The target is a YCII-related domain-containing protein from Pseudomonadota.

Target sequence: MTRWVVIFDDNPEMLDVRRKSGAQHLDYLRANSTKILIGGGLRNAPGEPFVGGLWVVEADGRDEIVKLVENDPYYHPEFRSFKILTWGKALEDRTTTL

Starting antibody Fv, with heavy and light chains each numbered sequentially: VH: QVQLVQSGAEVKKPGASVKVSCKASGYDFEKHNMHWVRQAPGQGLEWIGKIFVKLGKTHFNQKFEDRATLTVDRSTSTVYMELSSLRSEDTAVYYCAKRDYSGLGYWGQGTTVTVSS VL: DIQMTQSPSSLSASVGDRVTITCRTSGNIDDDLAWYQQKPGKAPKLLIYNADNLADAVPSRFSGSGSGTDYTLTISSLQPEDFATYYCQHLDLYTSTFGGGTKVEIK

The predicted pose of the binder on its target:
């Protein structure tokens, strides 16, 4: 298992997807919580509309992560792009609760 | 600042084609859709279609599906709308528009197309 | 295909009046509705999105309401600059339809 980050970049249409599919998306994250360790929305500032999202993922490879992204109720290739990067803590011994 | 700057007025004969440009600035052009809307003199707004720039994927009002073409030039951040087999009923102001939140918040200045014999 | 019926097609009103414009849809559009103001010779200006959200820099005398198939734009106290034509729009993720428009004229 390798740790990855997925960075989502949204256009304005995703605001409607979030409004209509939010509950299904949360159910999806919960169902896949052993791989999608934590997910969250990105805004330019507090109170501003969402502009994207971030997942921290543990998976065996990029192909598995692509399938996780494509099966998400939020997946819409016309409104959302994503980038998959490996990720590690700079302070390897640090833990925290979010 | 988002800006949409359209090409100038056109006068065409019936049966010809017209190609209107919309140059975008102030945002990440490839990540967004561009919409096209027209308005005939004294008439209401009519949605023509849209293009998702990154993939070139288009969606049209069924009325225009077989006459309208949307293309992009990514190097100049420009979308083109071509309407073929022009009729006098195609005389209108043509607008490009970009979505802001859940509405068309940014509009070009409009391009007048006149179709007359 | 969603059809949009906007009413009335025109109305006359005085400064200070409360103005109500309605938009009916042929099927449930789940608040995918926007309202626009257009003055002669100008591009439309977005007023309301998602049925009831005020767009940036739009005066608070404008409000939207409704759900399902019935939507309303209200101007609580009409001002001289509000004499214009108003359009509703169904803006889906993939397609769109405008209503026929409502011309608001000075009485």
């Amino acid at each position: 298992m390798t740790r990855w980050v997925v960075i989502f970049d949204d256009n304005p249409e995703m605001l409607d997807v979030r409004r209509k599919s939010g509950a299904q998306h949360l159910d999806y994250l919960r169902a896949n919580s052993t791989k999608i360790l934590i997910g969250g929305g990105l805004r330019n500032a507090p109170g501003e509309p969402f502009v994207g999202g971030l997942w921290v993922v543990e998976a065996d490879g990029r192909d598995e992560i692509v399938k996780l992204v494509e099966n998400d109720p939020y997946y819409h290739p016309e409104f959302r792009s994503f980038k998959i990067l490996t990720w590690g803590k700079a302070l390897e011994d640090r833990t925290t609760t979010l | 600042q988002v800006q949409l700057v359209q090409s100038g007025a056109e006068v065409k004969k019936p049966g010809a084609s017209v190609k209107v440009s919309c140059k975008a600035s102030g945002y990440d052009f490839e990540k967004h859709n561009m919409h096209w809307v027209r308005q005939a003199p004294g008439q209401g707004l009519e949605w023509i279609g849209k293009i998702f720039v990154k993939l070139g994927k288009t969606h049209f009002n069924q009325k225009f599906e077989d006459r309208a073409t949307l293309t992009v030039d990514r190097s100049t951040s420009t979308v083109y709308m071509e309407l073929s087999s022009l009729r006098s009923e195609d005389t209108a102001v043509y607008y490009c528009a970009k979505r802001d939140y859940s509405g068309l918040g940014y509009w070009g200045q409009g391009t007048t197309v006149t179709v007359s014999s | 295909d969603i059809q949009m019926t906007q009413s009335p097609s025109s109305l006359s009103a005085s400064v200070g009046d409360r103005v109500t414009i309605t938009c009916r849809t042929s099927g449930n559009i789940d608040d995918d509705l926007a309202w626009y103001q257009q003055k002669p010779g100008k591009a439309p200006k977005l007023l309301i999105y998602n049925a009831d959200n005020l767009a940036d820099a739009v005066p608070s005398r404008f409000s939207g309401s409704g759900s399902g198939t019935d939507y309303t734009l209200t101007i609580s106290s009409l001002q001289p600059e509000d004499f214009a034509t108003y359009y509703c729009q169904h803006l889906d993720l993939y397609t769109s339809t405008f209503g026929g428009g409502t011309k608001v004229e000075i009485k």

All structures and binding outcomes here are computed predictions, not experimental measurements.

## Variant 1

With heavy S102→H and light Y94→T, predicted affinity falls sharply. In the starting design, our first baseline, the serine hydrogen-bonds to target D16, while the tyrosine hydrogen-bonds to target H76 and rests against F79. Threonine is probably too short to do the same, but the variant cannot be placed reliably, so neither substitution can be singled out.

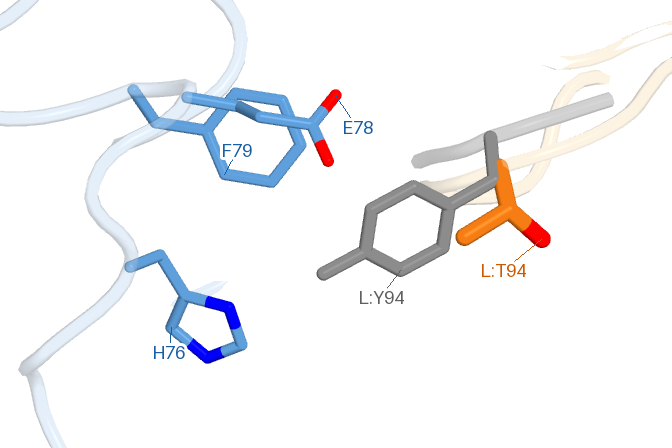
Light Y94→T near target H76, E78 and F79, with the old side chain gray, the new one orange and target residues blue. Only one of the repeated predictions is pictured each time, with dashes for its possible hydrogen bonds; the text goes by what most predictions agree on, which may be fewer bonds.

## Variant 2

Heavy K31→H with heavy H32→Y scores below the baseline. Histidine keeps a hydrogen bond to target D9, but lysine's salt bridge is lost, as is the backbone hydrogen bond to target N11. Tyrosine meets target P12 as its predecessor did, so the missing positive charge is a plausible cause.

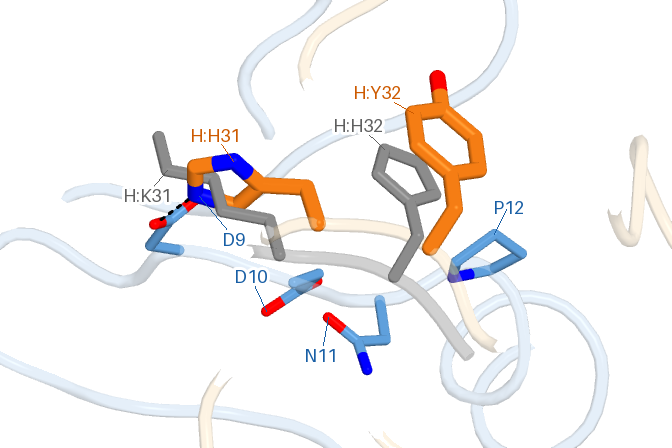
Heavy K31→H and H32→Y near target D9, D10, N11 and P12, with the old binder overlaid on the new pose.

## Variant 3

Pairing heavy S102→D with light Y94→G is predicted to be strongly deleterious. No dependable binding pose emerges. Aspartate may repel target D16, the serine's former partner, and glycine has no side chain to cover target F79.

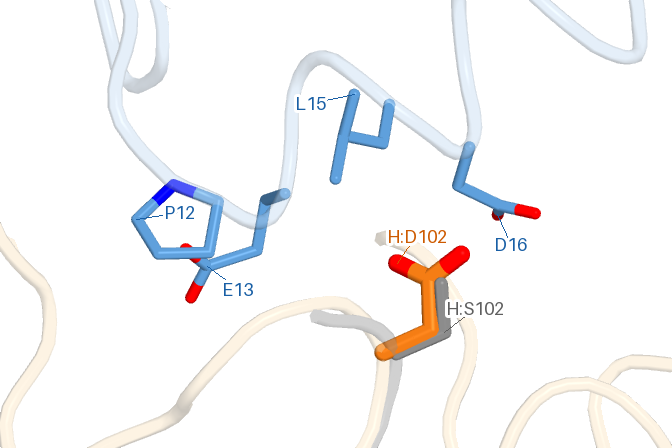
Heavy S102→D near target P12, E13, L15 and D16.

## Variant 4

Heavy F52→Y with heavy R99→Q ranks far worse, and its placement is uncertain. The baseline arginine lies against target P12 and E13 and forms a salt bridge with D16, which neutral glutamine cannot reproduce. The added hydroxyl near target E78 could also contribute.

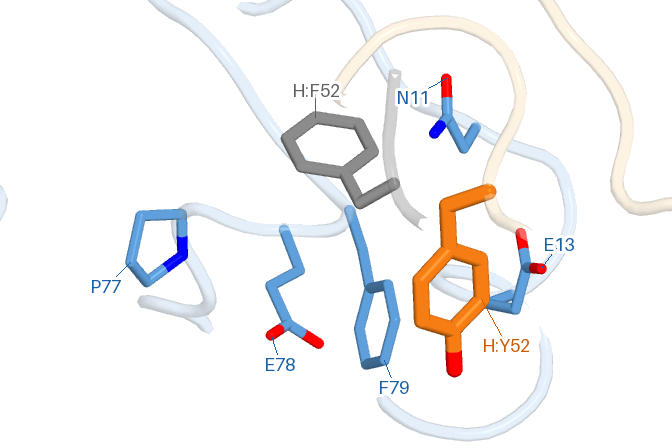
Heavy F52→Y near target P77, E78 and F79.

## Variant 5

Heavy K54→L and light D31→N are expected to give a weaker binder. Leucine gives up the lysine's faint contact with target S81, and light position 31 only grazes target R19 either way. These marginal contacts do not explain the decline.

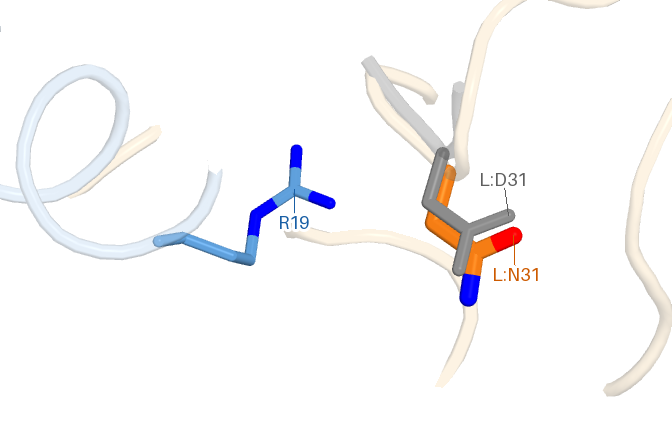
Light D31→N beside target R19.

## Variant 6

With heavy S102→R and light N50→R, the design scores far below the baseline. Both original residues hydrogen-bond to target D16, and neither arginine takes over that role. Heavy R102 finds no lasting partner, while light R50 presses against target R19, where like charges probably repel. A nearby acid does not guarantee arginine a salt bridge.

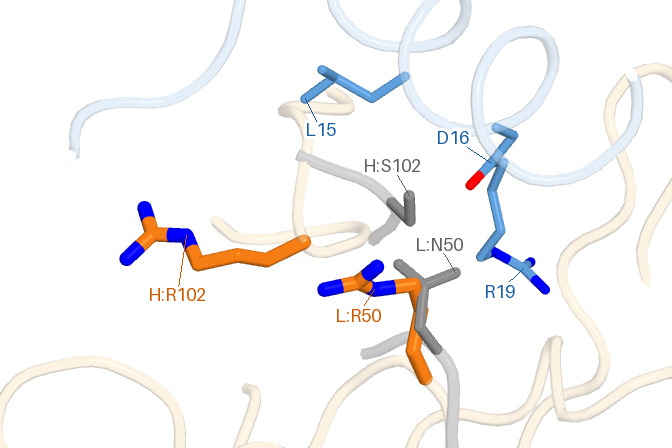
Light N50→R and heavy S102→R near target L15, D16 and R19.

## Variant 7

Heavy H32→D plus heavy K54→R ranks worse. Aspartate still touches target P12, and arginine adds a hydrogen bond to target N11. Elsewhere, heavy K50 gains a salt bridge to target E13, but heavy K57 and H59 release target E78, and light N50 loses its bond to target D16. The losses may outweigh the gains.

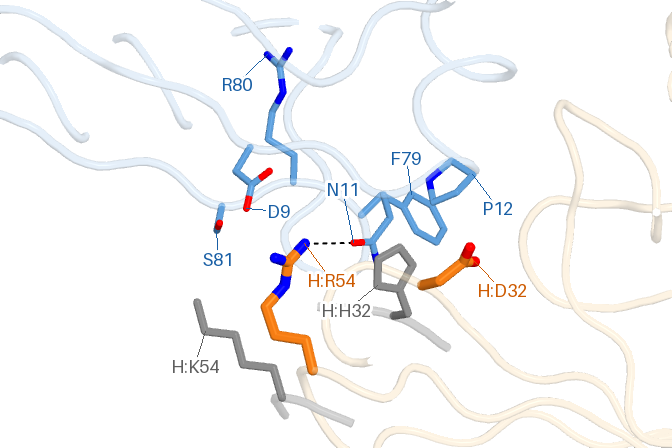
Heavy K54→R and H32→D near target N11, P12 and S81.

## Variant 8

After light D32→E and light L93→K, predicted affinity falls steeply, leaving no trustworthy pose. The leucine normally sits against target E13, V17 and F79, a partly hydrophobic patch likely to disfavor lysine's charge. Lengthening the aspartate could also disturb its salt bridges with target R19 and K20.

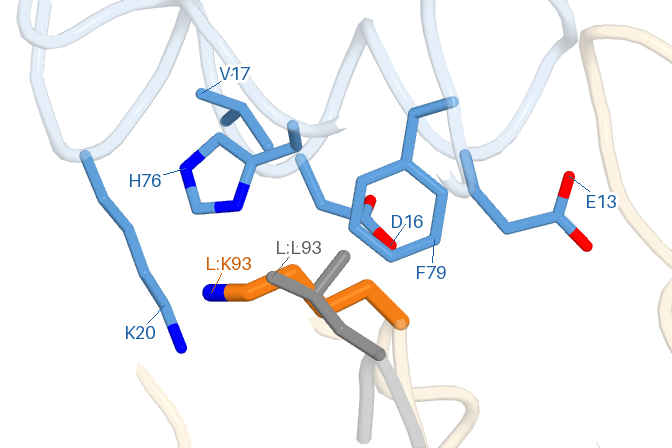
Light L93→K near target E13, V17 and F79.

## Variant 9

Heavy F52→V with heavy K54→R ranks better and becomes the baseline. Where lysine only brushed target S81, arginine hydrogen-bonds to the backbone of target P77. Valine makes less contact with target E78 than phenylalanine did, but heavy L55 now settles against that residue. The same arginine bonded elsewhere in variant 7, so its value may depend on the smaller neighbor.

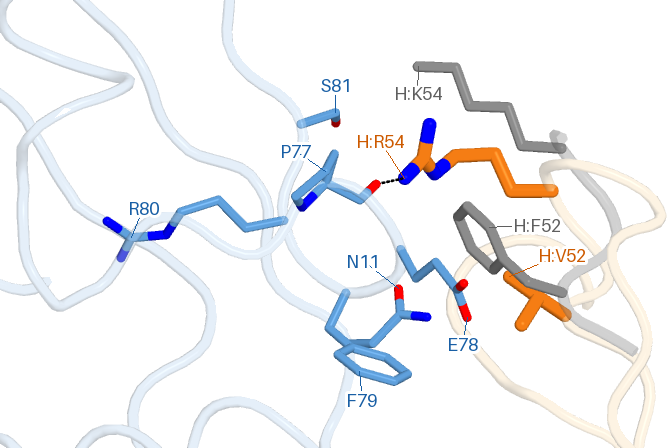
Heavy K54→R and F52→V near target P77, E78 and S81.

## Variant 10

Heavy L55→T and heavy G105→A together are predicted to be deleterious. Threonine loses the leucine's packing against target E78, and heavy R54 switches from target P77 to N11. Heavy position 105 makes no consistent contact in either form, suggesting that the cost lies in CDR-H2, though an indirect effect of alanine remains possible.

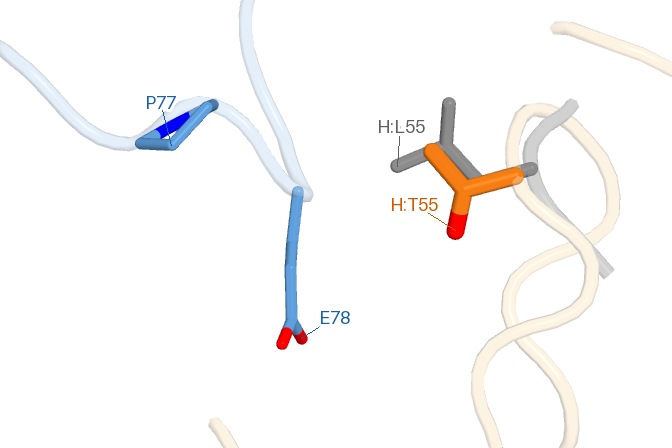
Heavy L55→T beside target P77 and E78.

## Variant 11

With heavy Y101→D and light N50→D, predicted affinity rises, and both substitutions enter the baseline. Heavy D101 contacts target L15 and P49, whereas the tyrosine in the preceding baseline reached only P49. Light D50 turns simple packing against target R19 into a salt bridge. These gains apparently offset its closeness to negatively charged target D16 and the loss of heavy S102's bond to that residue.

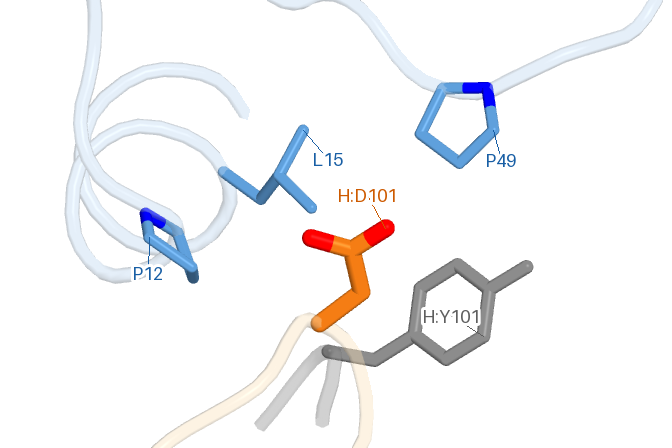
Heavy Y101→D near target P12, L15 and P49.

## Variant 12

Heavy N33→L with heavy R54→F is expected to be a much weaker binder. Hydrogen bonds to target E13 and the P77 backbone give way to packing against target E13 and E78. The baseline's salt bridge from heavy K50 to target E13 also disappears. Nonpolar contact seems a poor replacement for these polar bonds.

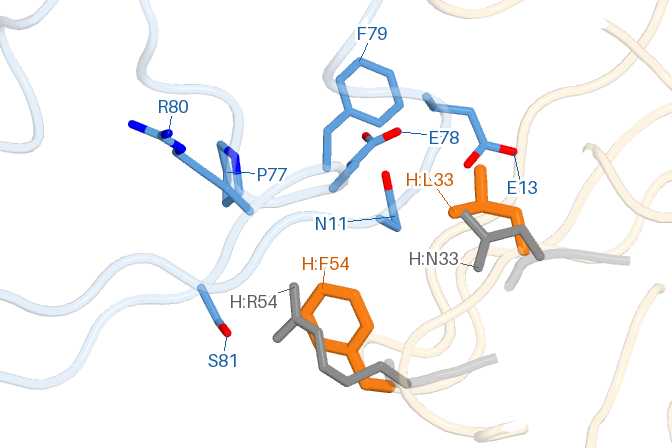
Heavy R54→F and N33→L near target E13, P77 and E78.

## Variant 13

The reversion heavy V52→F, combined with light L93→F, scores far below the baseline. Without a credible pose, any explanation is tentative. A rigid ring may not fit the leucine's place among target E13, V17 and F79, and restored bulk near target E78 may undo the arrangement from variant 9.

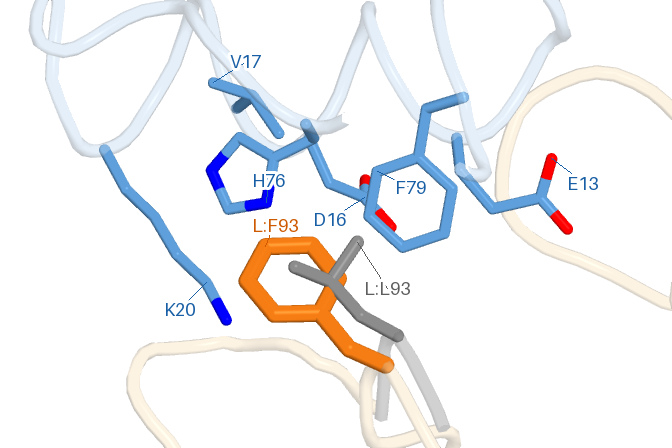
Light L93→F near target E13, V17 and F79.

## Variant 14

Heavy L55→A alongside light L93→V ranks much worse. Both side chains stay nonpolar but shorten: alanine no longer reaches target E78, and valine contacts target D16 instead of V17. Heavy R54 leaves target P77 for D9, N11 and S81, but its new polar bonds apparently cannot compensate.

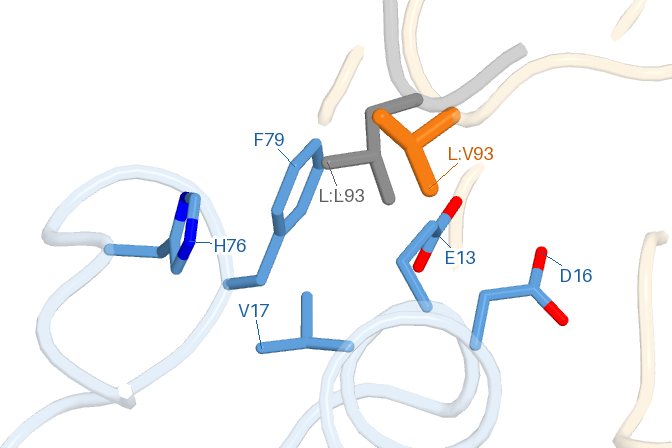
Light L93→V near target D16, V17 and F79.

## Variant 15

For heavy R54→H with heavy L55→G, the predicted effect is strongly deleterious. Neither new residue engages the target steadily, removing the bond to target P77 and packing against E78. Heavy V52 and D101 lose their packing too, which suggests loosening beyond the substituted positions.

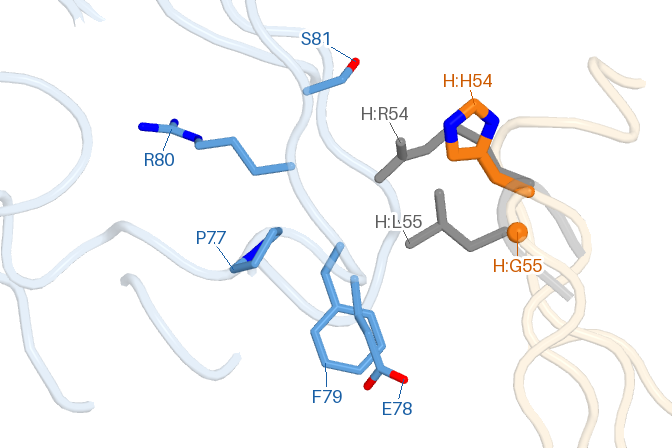
Heavy R54→H and L55→G near target P77 and E78.

## Variant 16

Heavy D28→T with the reversion light D50→N scores above the baseline and replaces it. Asparagine only skims target D16 and R19, giving up a salt bridge but also a likely repulsion. Heavy position 28 has no stable contact before or after. Shedding negative charge near an acid-rich surface may help, though the contacts cannot show which substitution matters.

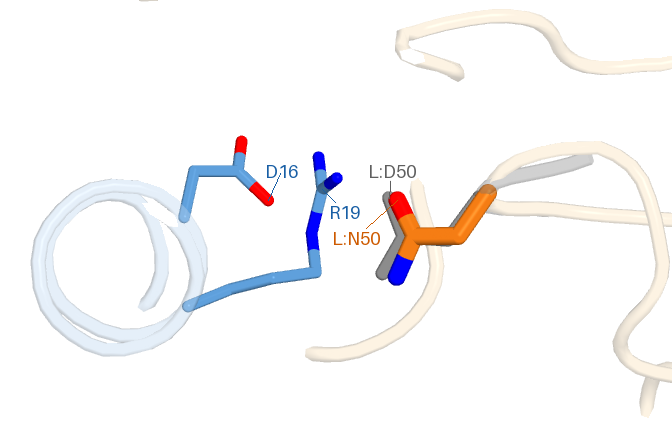
Light D50→N near target D16 and R19.

## Variant 17

With light D32→S and light Y94→S, predicted affinity falls. Light S32 replaces the salt bridges to target R19 and K20 with hydrogen bonds, while light S94 loses the ring's contact with target F79. Both probably cost something, as may the loss of contacts from heavy K50 and light L93 to target E13.

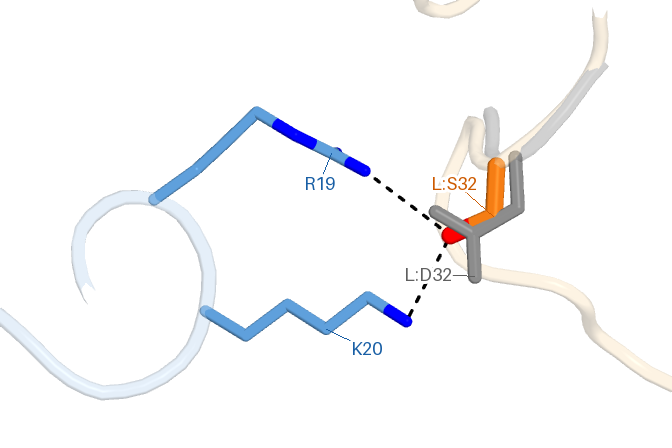
Light D32→S beside target R19 and K20.

## Variant 18

Heavy D100→E paired with light D32→S ranks far worse. Serine again offers only hydrogen bonds to target R19 and K20. Glutamate loses just a glancing contact with target P12, but neighboring heavy D101 leaves target L15 and P49, and heavy K50 loses target E13. A shift in CDR-H3 could explain why the drop exceeds that of variant 17.

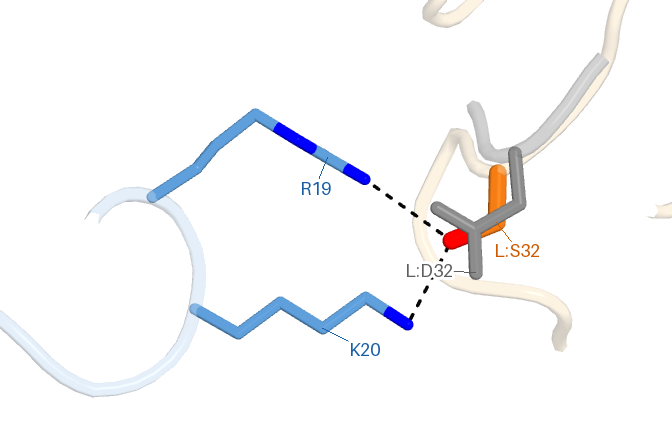
Light D32→S with target R19 and K20.

## What the predictions favor

Variant 16 is the best design and ranks far better than the start, with a confidently modelled interface. It carries heavy D28→T, F52→V, K54→R and Y101→D, with the original light chain.

Final sequence: VH: QVQLVQSGAEVKKPGASVKVSCKASGYTFEKHNMHWVRQAPGQGLEWIGKIVVRLGKTHFNQKFEDRATLTVDRSTSTVYMELSSLRSEDTAVYYCAKRDDSGLGYWGQGTTVTVSS VL: DIQMTQSPSSLSASVGDRVTITCRTSGNIDDDLAWYQQKPGKAPKLLIYNADNLADAVPSRFSGSGSGTDYTLTISSLQPEDFATYYCQHLDLYTSTFGGGTKVEIK

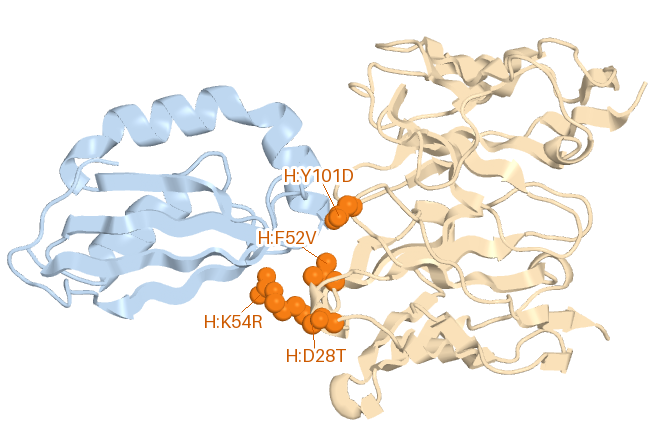
The final complex, with the target pale blue, the binder pale orange and substituted side chains as orange spheres.

The predictions favor positive and polar heavy-chain residues facing the target's acids: heavy K31 at target D9, heavy N33 and K50 at target E13, heavy R99 at target D16, and heavy K57 and H59 at target E78. The basic target pair R19 and K20 suits an acid, light D32.

For packing, they favor light L93 against target V17 and F79, aromatic light Y94 against F79, and compact heavy D101 beside target L15 and P49. In CDR-H2, the preferred combination is small heavy V52 and longer, nonpolar heavy L55 at target E78, with heavy R54 hydrogen-bonding to the target P77 backbone.

They disfavor resizing or charging light L93, shortening heavy L55 or light Y94, replacing heavy S102 with bulky or charged residues, and trading polar bonds for nonpolar contact. Light position 50, close to both target D16 and R19, appears best served by neutral asparagine. Because every substitution came in a pair, these single-position preferences remain inferences.